# Shaping a minibinder against an Arthrobacter Hpt domain protein

The target is an Hpt domain-containing protein from Arthrobacter, and the binder is a three-helix miniprotein of 66 residues.

Target sequence: MSIPSPMSSDGGVSRFLPAAPLGHAGLAADFGVQDLVLVDPAVLKDLEDQLDGRAVAQRFVSDYKDMWEQRFRRLAAAVAVQDWPTAMDAVISLKISSSMVGAQRLAWLAESLEKLIRREDYTTGNALLADIAEHGGQTIRELRFIYLEAAE

Starting binder: MSEKEKEERFAERIREIYRKFNKGLSKKELIKKLRSAVEEIISNIEDEEKRKKYKKAFKKVIKELE

Computed backbone of the complex, before any changes:
Amino acid sequence: MSIPSPMSSDGGVSRFLPAAPLGHAGLAADFGVQDLVLVDPAVLKDLEDQLDGRAVAQRFVSDYKDMWEQRFRRLAAAVAVQDWPTAMDAVISLKISSSMVGAQRLAWLAESLEKLIRREDYTTGNALLADIAEHGGQTIRELRFIYLEAAE
Amino acid sequence: MSEKEKEERFAERIREIYRKFNKGLSKKELIKKLRSAVEEIISNIEDEEKRKKYKKAFKKVIKELE
């Protein structure tokens, strides 16, 4: 499997590089991510209705929050050593768990990275990790302060 | 919402996630990911009989998806 050409940040090759577009931390904006809520409250309400109520849903969301650092670290480490099968496994796990708690933006970003890995666009995929880290941190803060702590 | 209705909504959500993410994974791999997520959710239910019912509902969905 070949690795896509890296993005050039120096003056060696001009502005027609095939690498990631403008502003590396802004890759999520190129995918329209600002239009996605961090957490979809309808999903959290459904979770409460489907389970034994709010307390059970809160424990599940709390577990999701506590696993975020480990899940992101596993994904980032796999990408760093170019272990794409492991990175694919990690990002799909992130996508599914995020969908379950209504973490809509993270689920979308994880799906976006999954697609990039499948197309072997590893340079863009590498750049998307910063967006996943940033929006993941925002998602965890929202779950903690808006859902978990606001309820108790 | 009745207990039966809660179980049916849970099963339907699992089907929806399967359909959404079935592209690009083998059926076996996606089911493995779903099982892990479902087991995590179920572990937060204190009532053992409810855990059994939700686990049974998940197994029924997996059987349908095979």
């Amino acid at each position: 499997m070949s690795i896509p050409s890296p993005m050039s940040s120096d003056g060696g090759v001009s502005r027609f590089l095939p690498a990631a577009p403008l502003g590396h931390a802004g890759l999520a904006a190129d995918f329209g991510v600002q239009d996605l809520v961090l957490v979809d409250p309808a999903v959290l309400k459904d979770l409460e209705d489907q389970l034994d109520g709010r307390a059970v849903a809160q424990r599940f969301v709390s577990d999701y929050k506590d696993m975020w650092e480990q899940r992101f670290r596993r994904l980032a480490a796999a990408v760093a050593v170019q272990d794409w099968p492991t990175a694919m496994d990690a990002v799909i796990s992130l996508k599914i768990s995020s969908s379950m708690v209504g973490a809509q933006r993270l689920a979308w970003l994880a799906e976006s990275l999954e697609k990039l890995i499948r197309r072997e666009d590893y340079t863009t995929g590498n750049a998307l990790l910063a967006d996943i880290a940033e929006h993941g941190g925002q998602t965890i803060r929202e779950l903690r302060f808006i859902y978990l702590e606001a309820a108790e | 919402m009745s207990e039966k209705e809660k179980e049916e909504r849970f099963a339907e959500r699992i089907r929806e996630i399967y359909r959404k993410f079935n592209k690009g994974l083998s059926k076996k791999e996606l089911i493995k990911k779903l099982r892990s997520a479902v087991e995590e959710i179920i572990s937060n239910i204190e009532d053992e009989e409810k855990r059994k019912k939700y686990k049974k509902a998940f197994k029924k969905v997996i059987k349908e998806l095979e």

The site is mostly helical. It includes the target's acidic Asp46, Asp49 and Asp52, hydrophobic Leu51, Phe60, Ile96 and Met100, and basic Arg59, Arg71 and Lys95. All structures and outcomes here are computed predictions, untested by experiment.

Each mutant is made from and compared with the template, the best design so far. Replacements are always in the binder.

## 1. What follows from methionine 1 to lysine, glutamate 40 to histidine, isoleucine 45 to histidine and tyrosine 54 to aspartate?

The mutant comes out behind in the prediction, with no reliable placement on the target. In the template, Glu40 forms a salt bridge with the target's Arg71, Tyr54 hydrogen-bonds to its Gln50 backbone, and Met1 and Ile45 only graze it. No single replacement can be blamed.

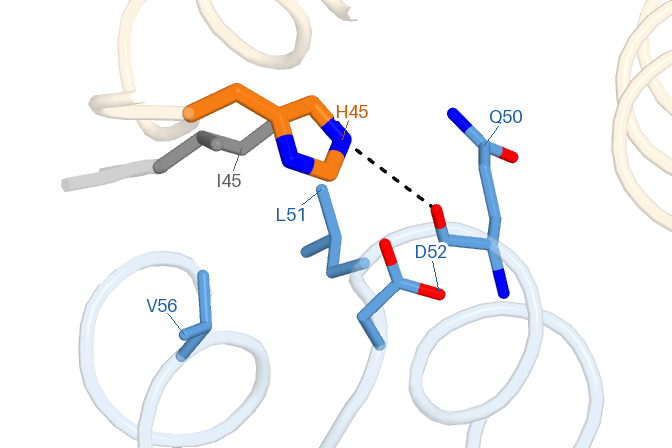
Isoleucine 45 to histidine near the target's Leu51 and Val56, with the old side chain gray, the new one orange and target residues blue. Each close-up shows one of several predicted models, with close polar atoms joined by dashes; a bond that most other predictions lack is treated as absent in the text.

## 2. How do phenylalanine 10 to isoleucine and phenylalanine 21 to tyrosine fare?

Together they are predicted to be deleterious, and the docking becomes uncertain. Both sit in helix 1, where Phe10 skims the target's Gln50 and Phe21 rests on its Lys95 and Ser99. The contacts do not reveal which change matters.

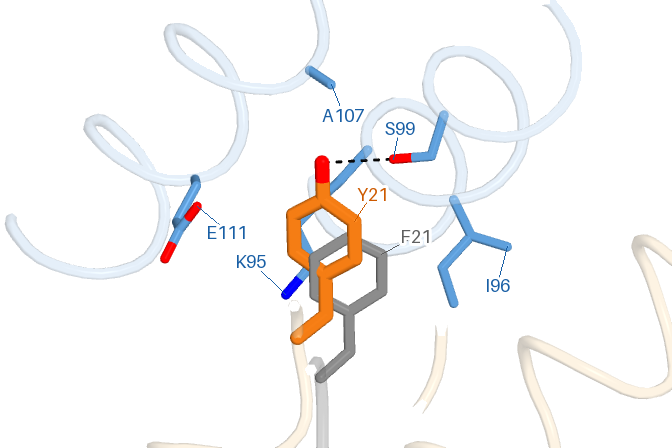
Phenylalanine 21 to tyrosine, with the target's Lys95, Ile96 and Ser99.

## 3. What about phenylalanine 10 to leucine with lysine 50 to arginine?

The modelled interaction gets weaker, and no dependable complex emerges. Arginine retains the charge that pairs Lys50, in helix 3, with the target's Asp52. This mutant and the last both lose Phe10, so its ring may support the binder's fold, though neither isolates it.

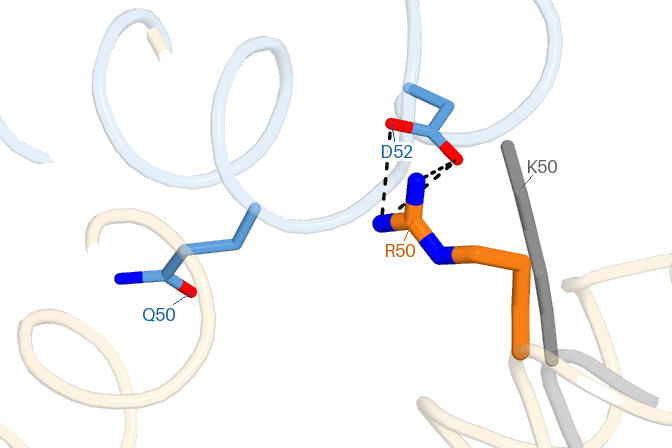
Lysine 50 to arginine beside the target's Gln50 and Asp52.

## 4. What do lysine 6 to arginine and asparagine 44 to valine do?

The modelled interaction gets much stronger, and this mutant becomes the template. Lys6 in helix 1 lies against the target's Asp49 and Gln50, whereas Arg6 hydrogen-bonds to the Asp49 backbone and forms a salt bridge with Asp52. Val44 in helix 2 keeps asparagine's backbone hydrogen bond to the target's Arg59 and its packing on Phe60, a ring that plausibly prefers a nonpolar neighbour. Either replacement, or both, could be responsible.

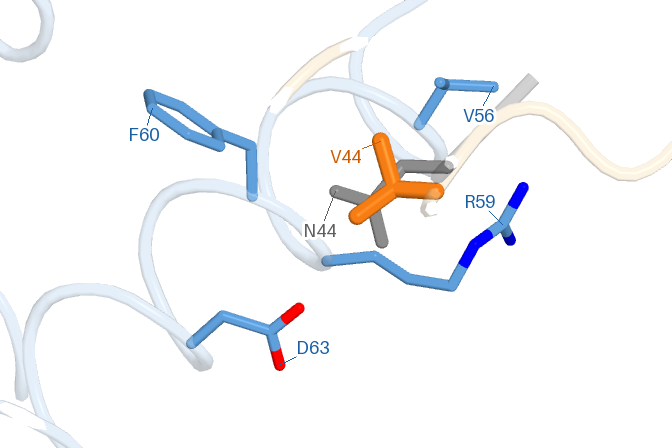
Asparagine 44 to valine among the target's Val56, Arg59, Phe60 and Asp63.

## 5. What is the effect of arginine 9 to asparagine and lysine 33 to glutamine?

This pair falls behind in the prediction. Arg9 forms salt bridges with the target's Asp46 and Asp49, while Asn9 hardly reaches the surface. In helix 2, Gln33 keeps a hydrogen bond to the target's Asp89 but lacks lysine's charge. The binder's Lys32 picks up a salt bridge there, apparently too little compensation.

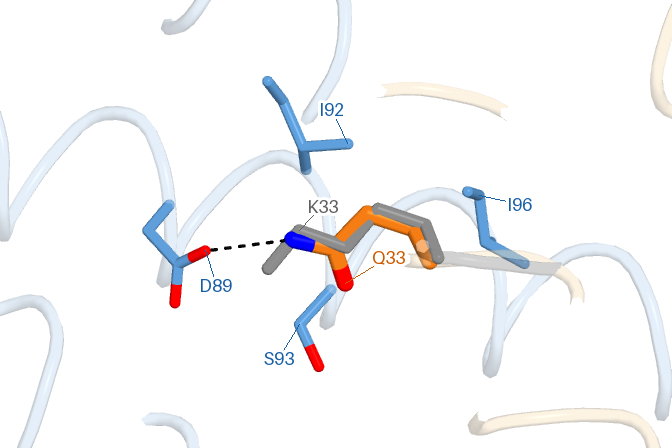
Lysine 33 to glutamine near the target's Asp89, Ile92, Ser93 and Ile96.

## 6. What happens with alanine 37 to glycine?

The modelled interaction gets much weaker. Ala37, in helix 2, packs against the target's Met100, which glycine scarcely contacts. The binder's Phe10 and Arg13 also leave the target's Gln50, and Ile41 leaves its Leu51. Removing the side chain probably costs both packing and helix stability.

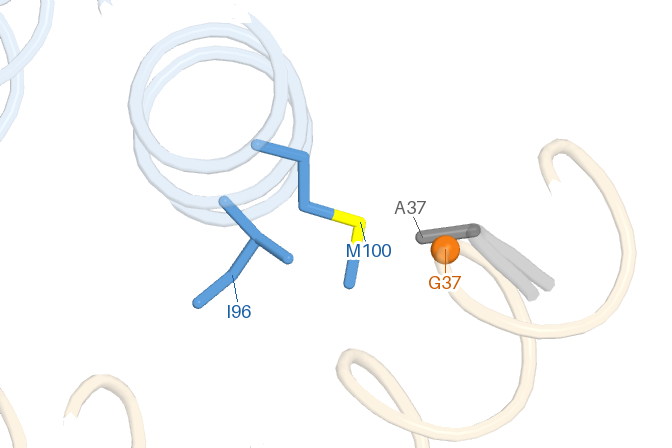
Alanine 37 to glycine opposite the target's Ile96 and Met100.

## 7. How does tyrosine 54 to arginine compare?

It comes out far ahead in the prediction and is carried forward. Arg54, in helix 3, preserves the hydrogen bond to the target's Gln50 backbone without tyrosine's packing. Meanwhile Arg6 gains contacts with the target's Asp49 and Glu48 backbone. Extra positive charge likely suits this acidic stretch, although Arg54 forms no salt bridge itself.

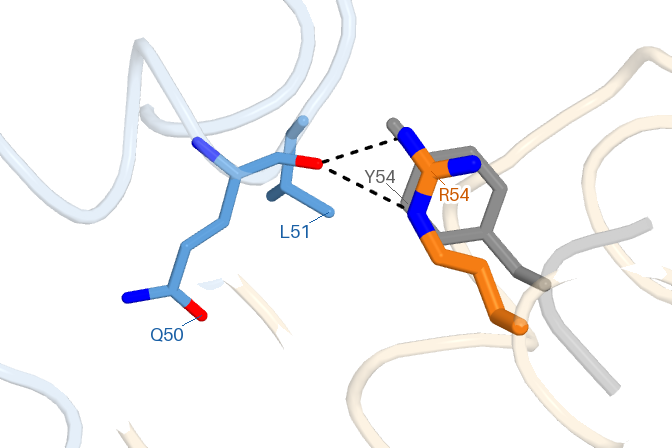
Tyrosine 54 to arginine beside the target's Gln50 and Leu51.

## 8. What comes of arginine 9 to histidine?

This replacement is predicted to be strongly deleterious. His9 hydrogen-bonds to the target's Asp46 and touches Asp49, but arginine's salt bridge to Asp46 is gone. Histidine is shorter and mostly uncharged, so, together with the asparagine mutant, this suggests a need for a long, positive side chain.

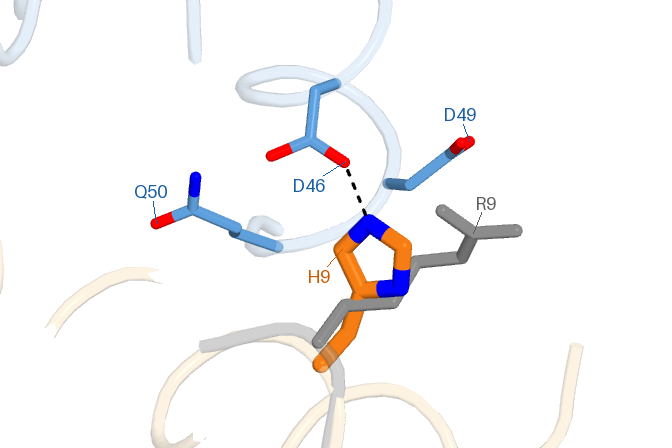
Arginine 9 to histidine facing the target's Asp46, Asp49 and Gln50.

## 9. What results from phenylalanine 21 to asparagine, leucine 25 to serine, alanine 37 to glutamate and valine 38 to alanine?

The set is predicted to be beneficial and becomes the template. At the end of helix 1 and the following loop, hydrophobic packing gives way to polar contacts: Asn21 hydrogen-bonds to the target's Lys95, and Ser25, replacing a leucine that leans on Ile92, bonds to Lys95 and Glu114.

Glu37 retains alanine's contact with the target's Met100, extends over Ile96 and Ser97, and forms a salt bridge with Arg71. Position 38 has no lasting target contact either way. The gain cannot be assigned to any one replacement.

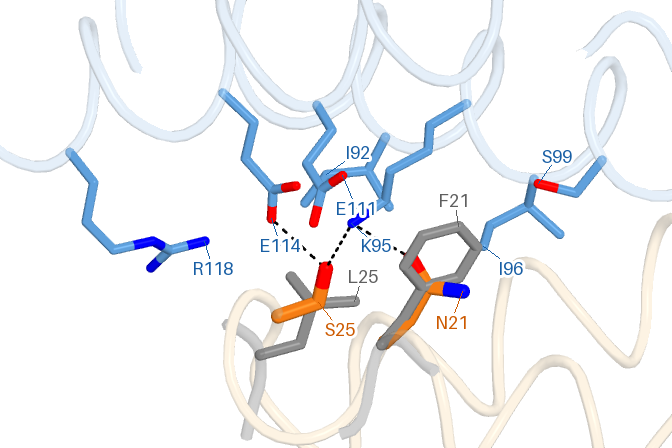
Phenylalanine 21 to asparagine and leucine 25 to serine near the target's Ile92, Lys95 and Glu114.

## 10. What about glutamate 3 to leucine, arginine 13 to isoleucine, glutamate 37 to glutamine and arginine 54 to glutamate?

The mutant lands far behind in the prediction, with no trustworthy binding arrangement. Glu3 has no persistent contact to lose. However, Ile13 cannot make arginine's side-chain hydrogen bond to the target's Ser99 backbone, Gln37 lacks the charge that pairs with Arg71, and Glu54 brings negative charge toward an acidic region. Any of these could contribute.

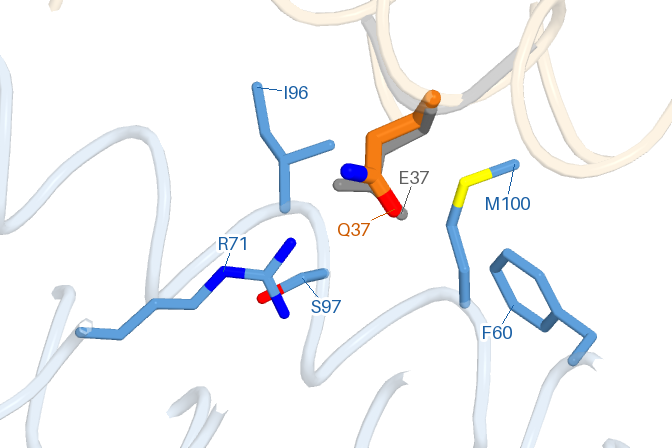
Glutamate 37 to glutamine among the target's Arg71, Ile96, Ser97 and Met100.

## 11. How do glycine 24 to histidine and arginine 54 to glycine turn out?

The modelled interaction weakens sharply. The binder's new His24 keeps the backbone hydrogen bond to the target's Arg118 and adds packing on Lys115. Gly54 loses the bond to the target's Gln50. Given mutant 7, removing Arg54 is a plausible cause, but glycine may also matter at the end of helix 1.

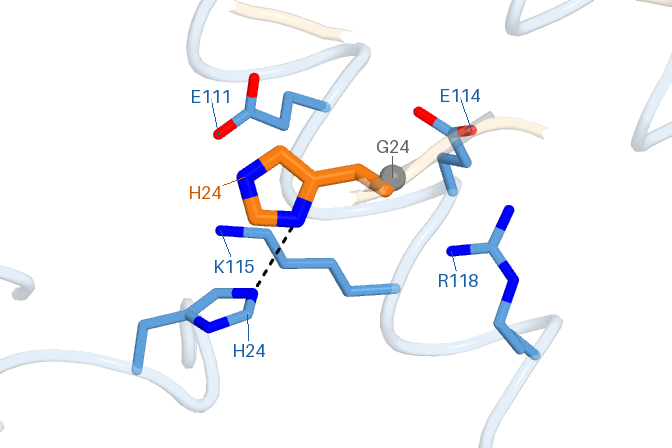
Glycine 24 to histidine in the binder, near the target's Glu114, Lys115 and Arg118.

## 12. What does glutamate 40 to phenylalanine do?

It is predicted to be roughly neutral and is not kept. Glu40 now lies on the target's Phe60, close to the like-charged Asp63. Phe40 removes that repulsion and packs against Phe60 and Met67. The contacts do not explain why no gain follows.

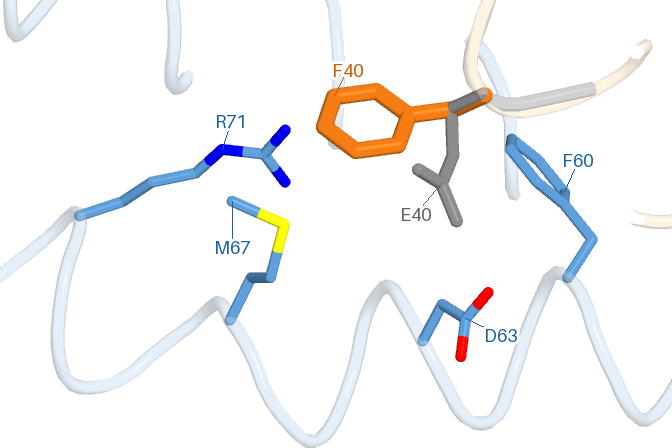
Glutamate 40 to phenylalanine near the target's Phe60, Asp63 and Met67.

## 13. What follows from isoleucine 45 to threonine?

The modelled interaction gets weaker. Ile45, in the loop after helix 2, rests against the target's Leu51, while the smaller, more polar threonine makes no stable contact. Glu37 also loses the target's Ile96, and Ile41 its Met100, suggesting that this loop contact helps seat the helix.

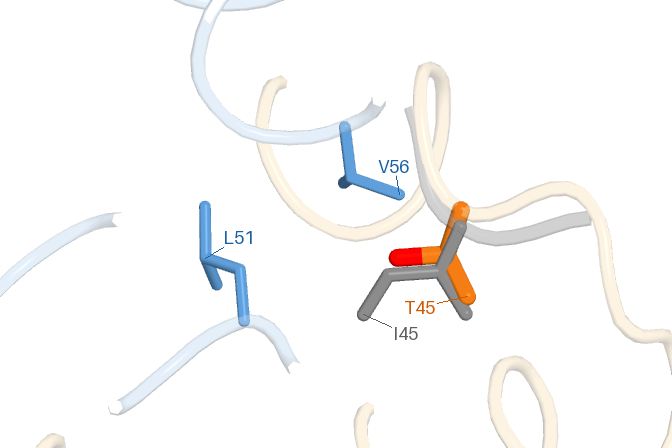
Isoleucine 45 to threonine beside the target's Leu51 and Val56.

## 14. What is the effect of lysine 32 to arginine?

The prediction is essentially unchanged, and the template stays. Lys32, in helix 2, only brushes the target's Asp89, and Arg32 makes no sustained contact. Exchanging positive side chains at the rim seems to matter little here.

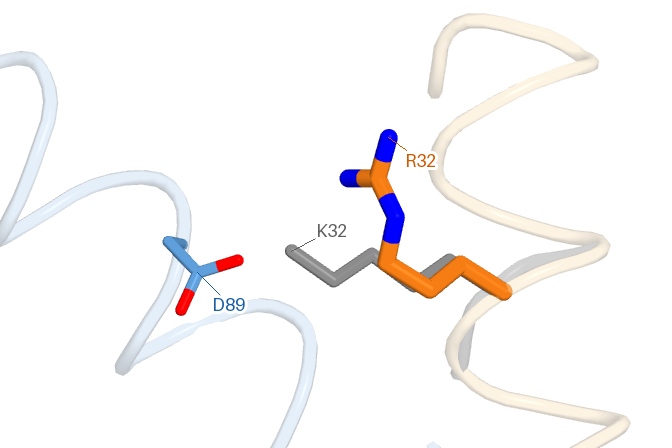
Lysine 32 to arginine near the target's Asp89.

## 15. How do arginine 9 to lysine and isoleucine 41 to alanine compare?

They come out about level in the prediction and are not adopted. Lys9 maintains the salt bridges to the target's Asp46 and Asp49, supporting the idea that charge and reach matter here. Ala41 keeps the target's Phe60 and trades Met100 for Leu51, while Arg6 shifts from Asp52 to Asp49. Opposing effects could be cancelling.

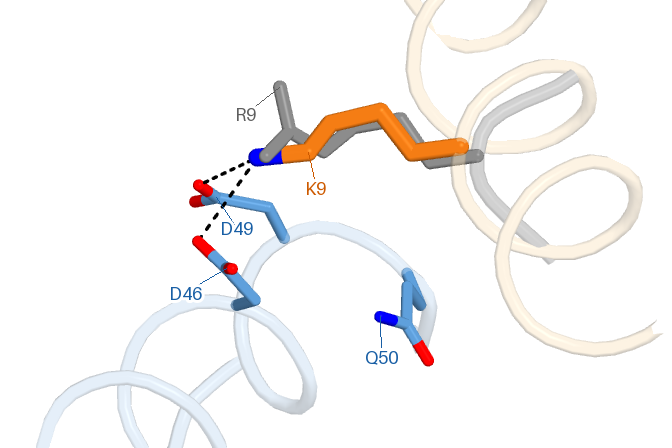
Arginine 9 to lysine facing the target's Asp46, Asp49 and Gln50.

## 16. What happens with leucine 34 to proline and glutamate 40 to glutamine?

The pair is predicted to be highly deleterious, and the binder's placement becomes unreliable. Leu34 only grazes the target's Ile96, but proline in the middle of helix 2 would probably distort it. Since position 40, beside the target's Phe60 and Asp63, tolerates phenylalanine, proline is the likelier cause, though it is not tried alone.

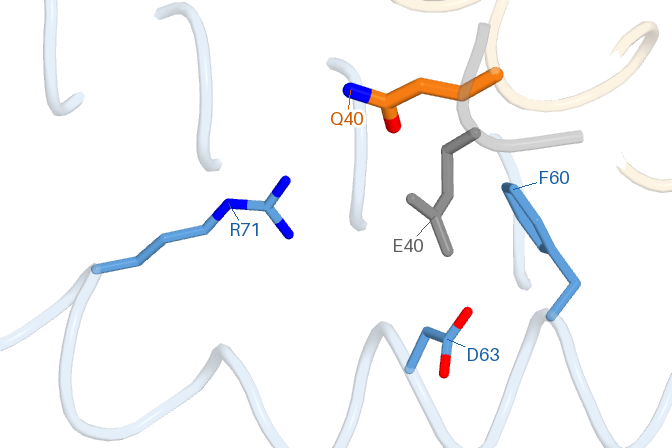
Glutamate 40 to glutamine near the target's Phe60, Asp63 and Arg71.

## Which design is best overall?

Mutant 9, which also carries the replacements from mutants 4 and 7, is far ahead of the starting binder in the prediction and has a confidently modelled interface.

Final binder: MSEKEREERFAERIREIYRKNNKGSSKKELIKKLRSEAEEIISVIEDEEKRKKRKKAFKKVIKELE

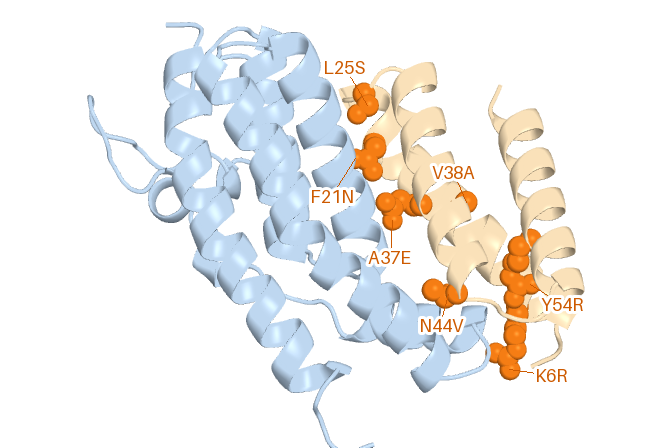
The final complex, with the target pale blue, the binder pale orange and side chains that differ from the start as orange spheres.

## What does this target want from a binder?

The predictions favor long, positive side chains along the target's acidic stretch from Asp46 to Asp52: arginine or lysine at binder position 9, and arginine at 54 and probably 6. They also favor hydrophobic contact with the target's Leu51 and Phe60, supplied by Val44 and Ile45, and a side chain at 37 that reaches Met100.

With less certain individual contributions, the best model pairs the binder's Glu37 with the target's Arg71, Lys33 with Asp89, Arg13 with the Ser99 backbone, and the small, polar Asn21 and Ser25 with Lys95. Positions 32, 40 and possibly 41 allow some variation.

The predictions argue against glycine at 37, threonine at 45 and losing the charge at 9. Combined replacements also caution against acidic residues or glycine at 54, removing Phe10, and proline within helix 2.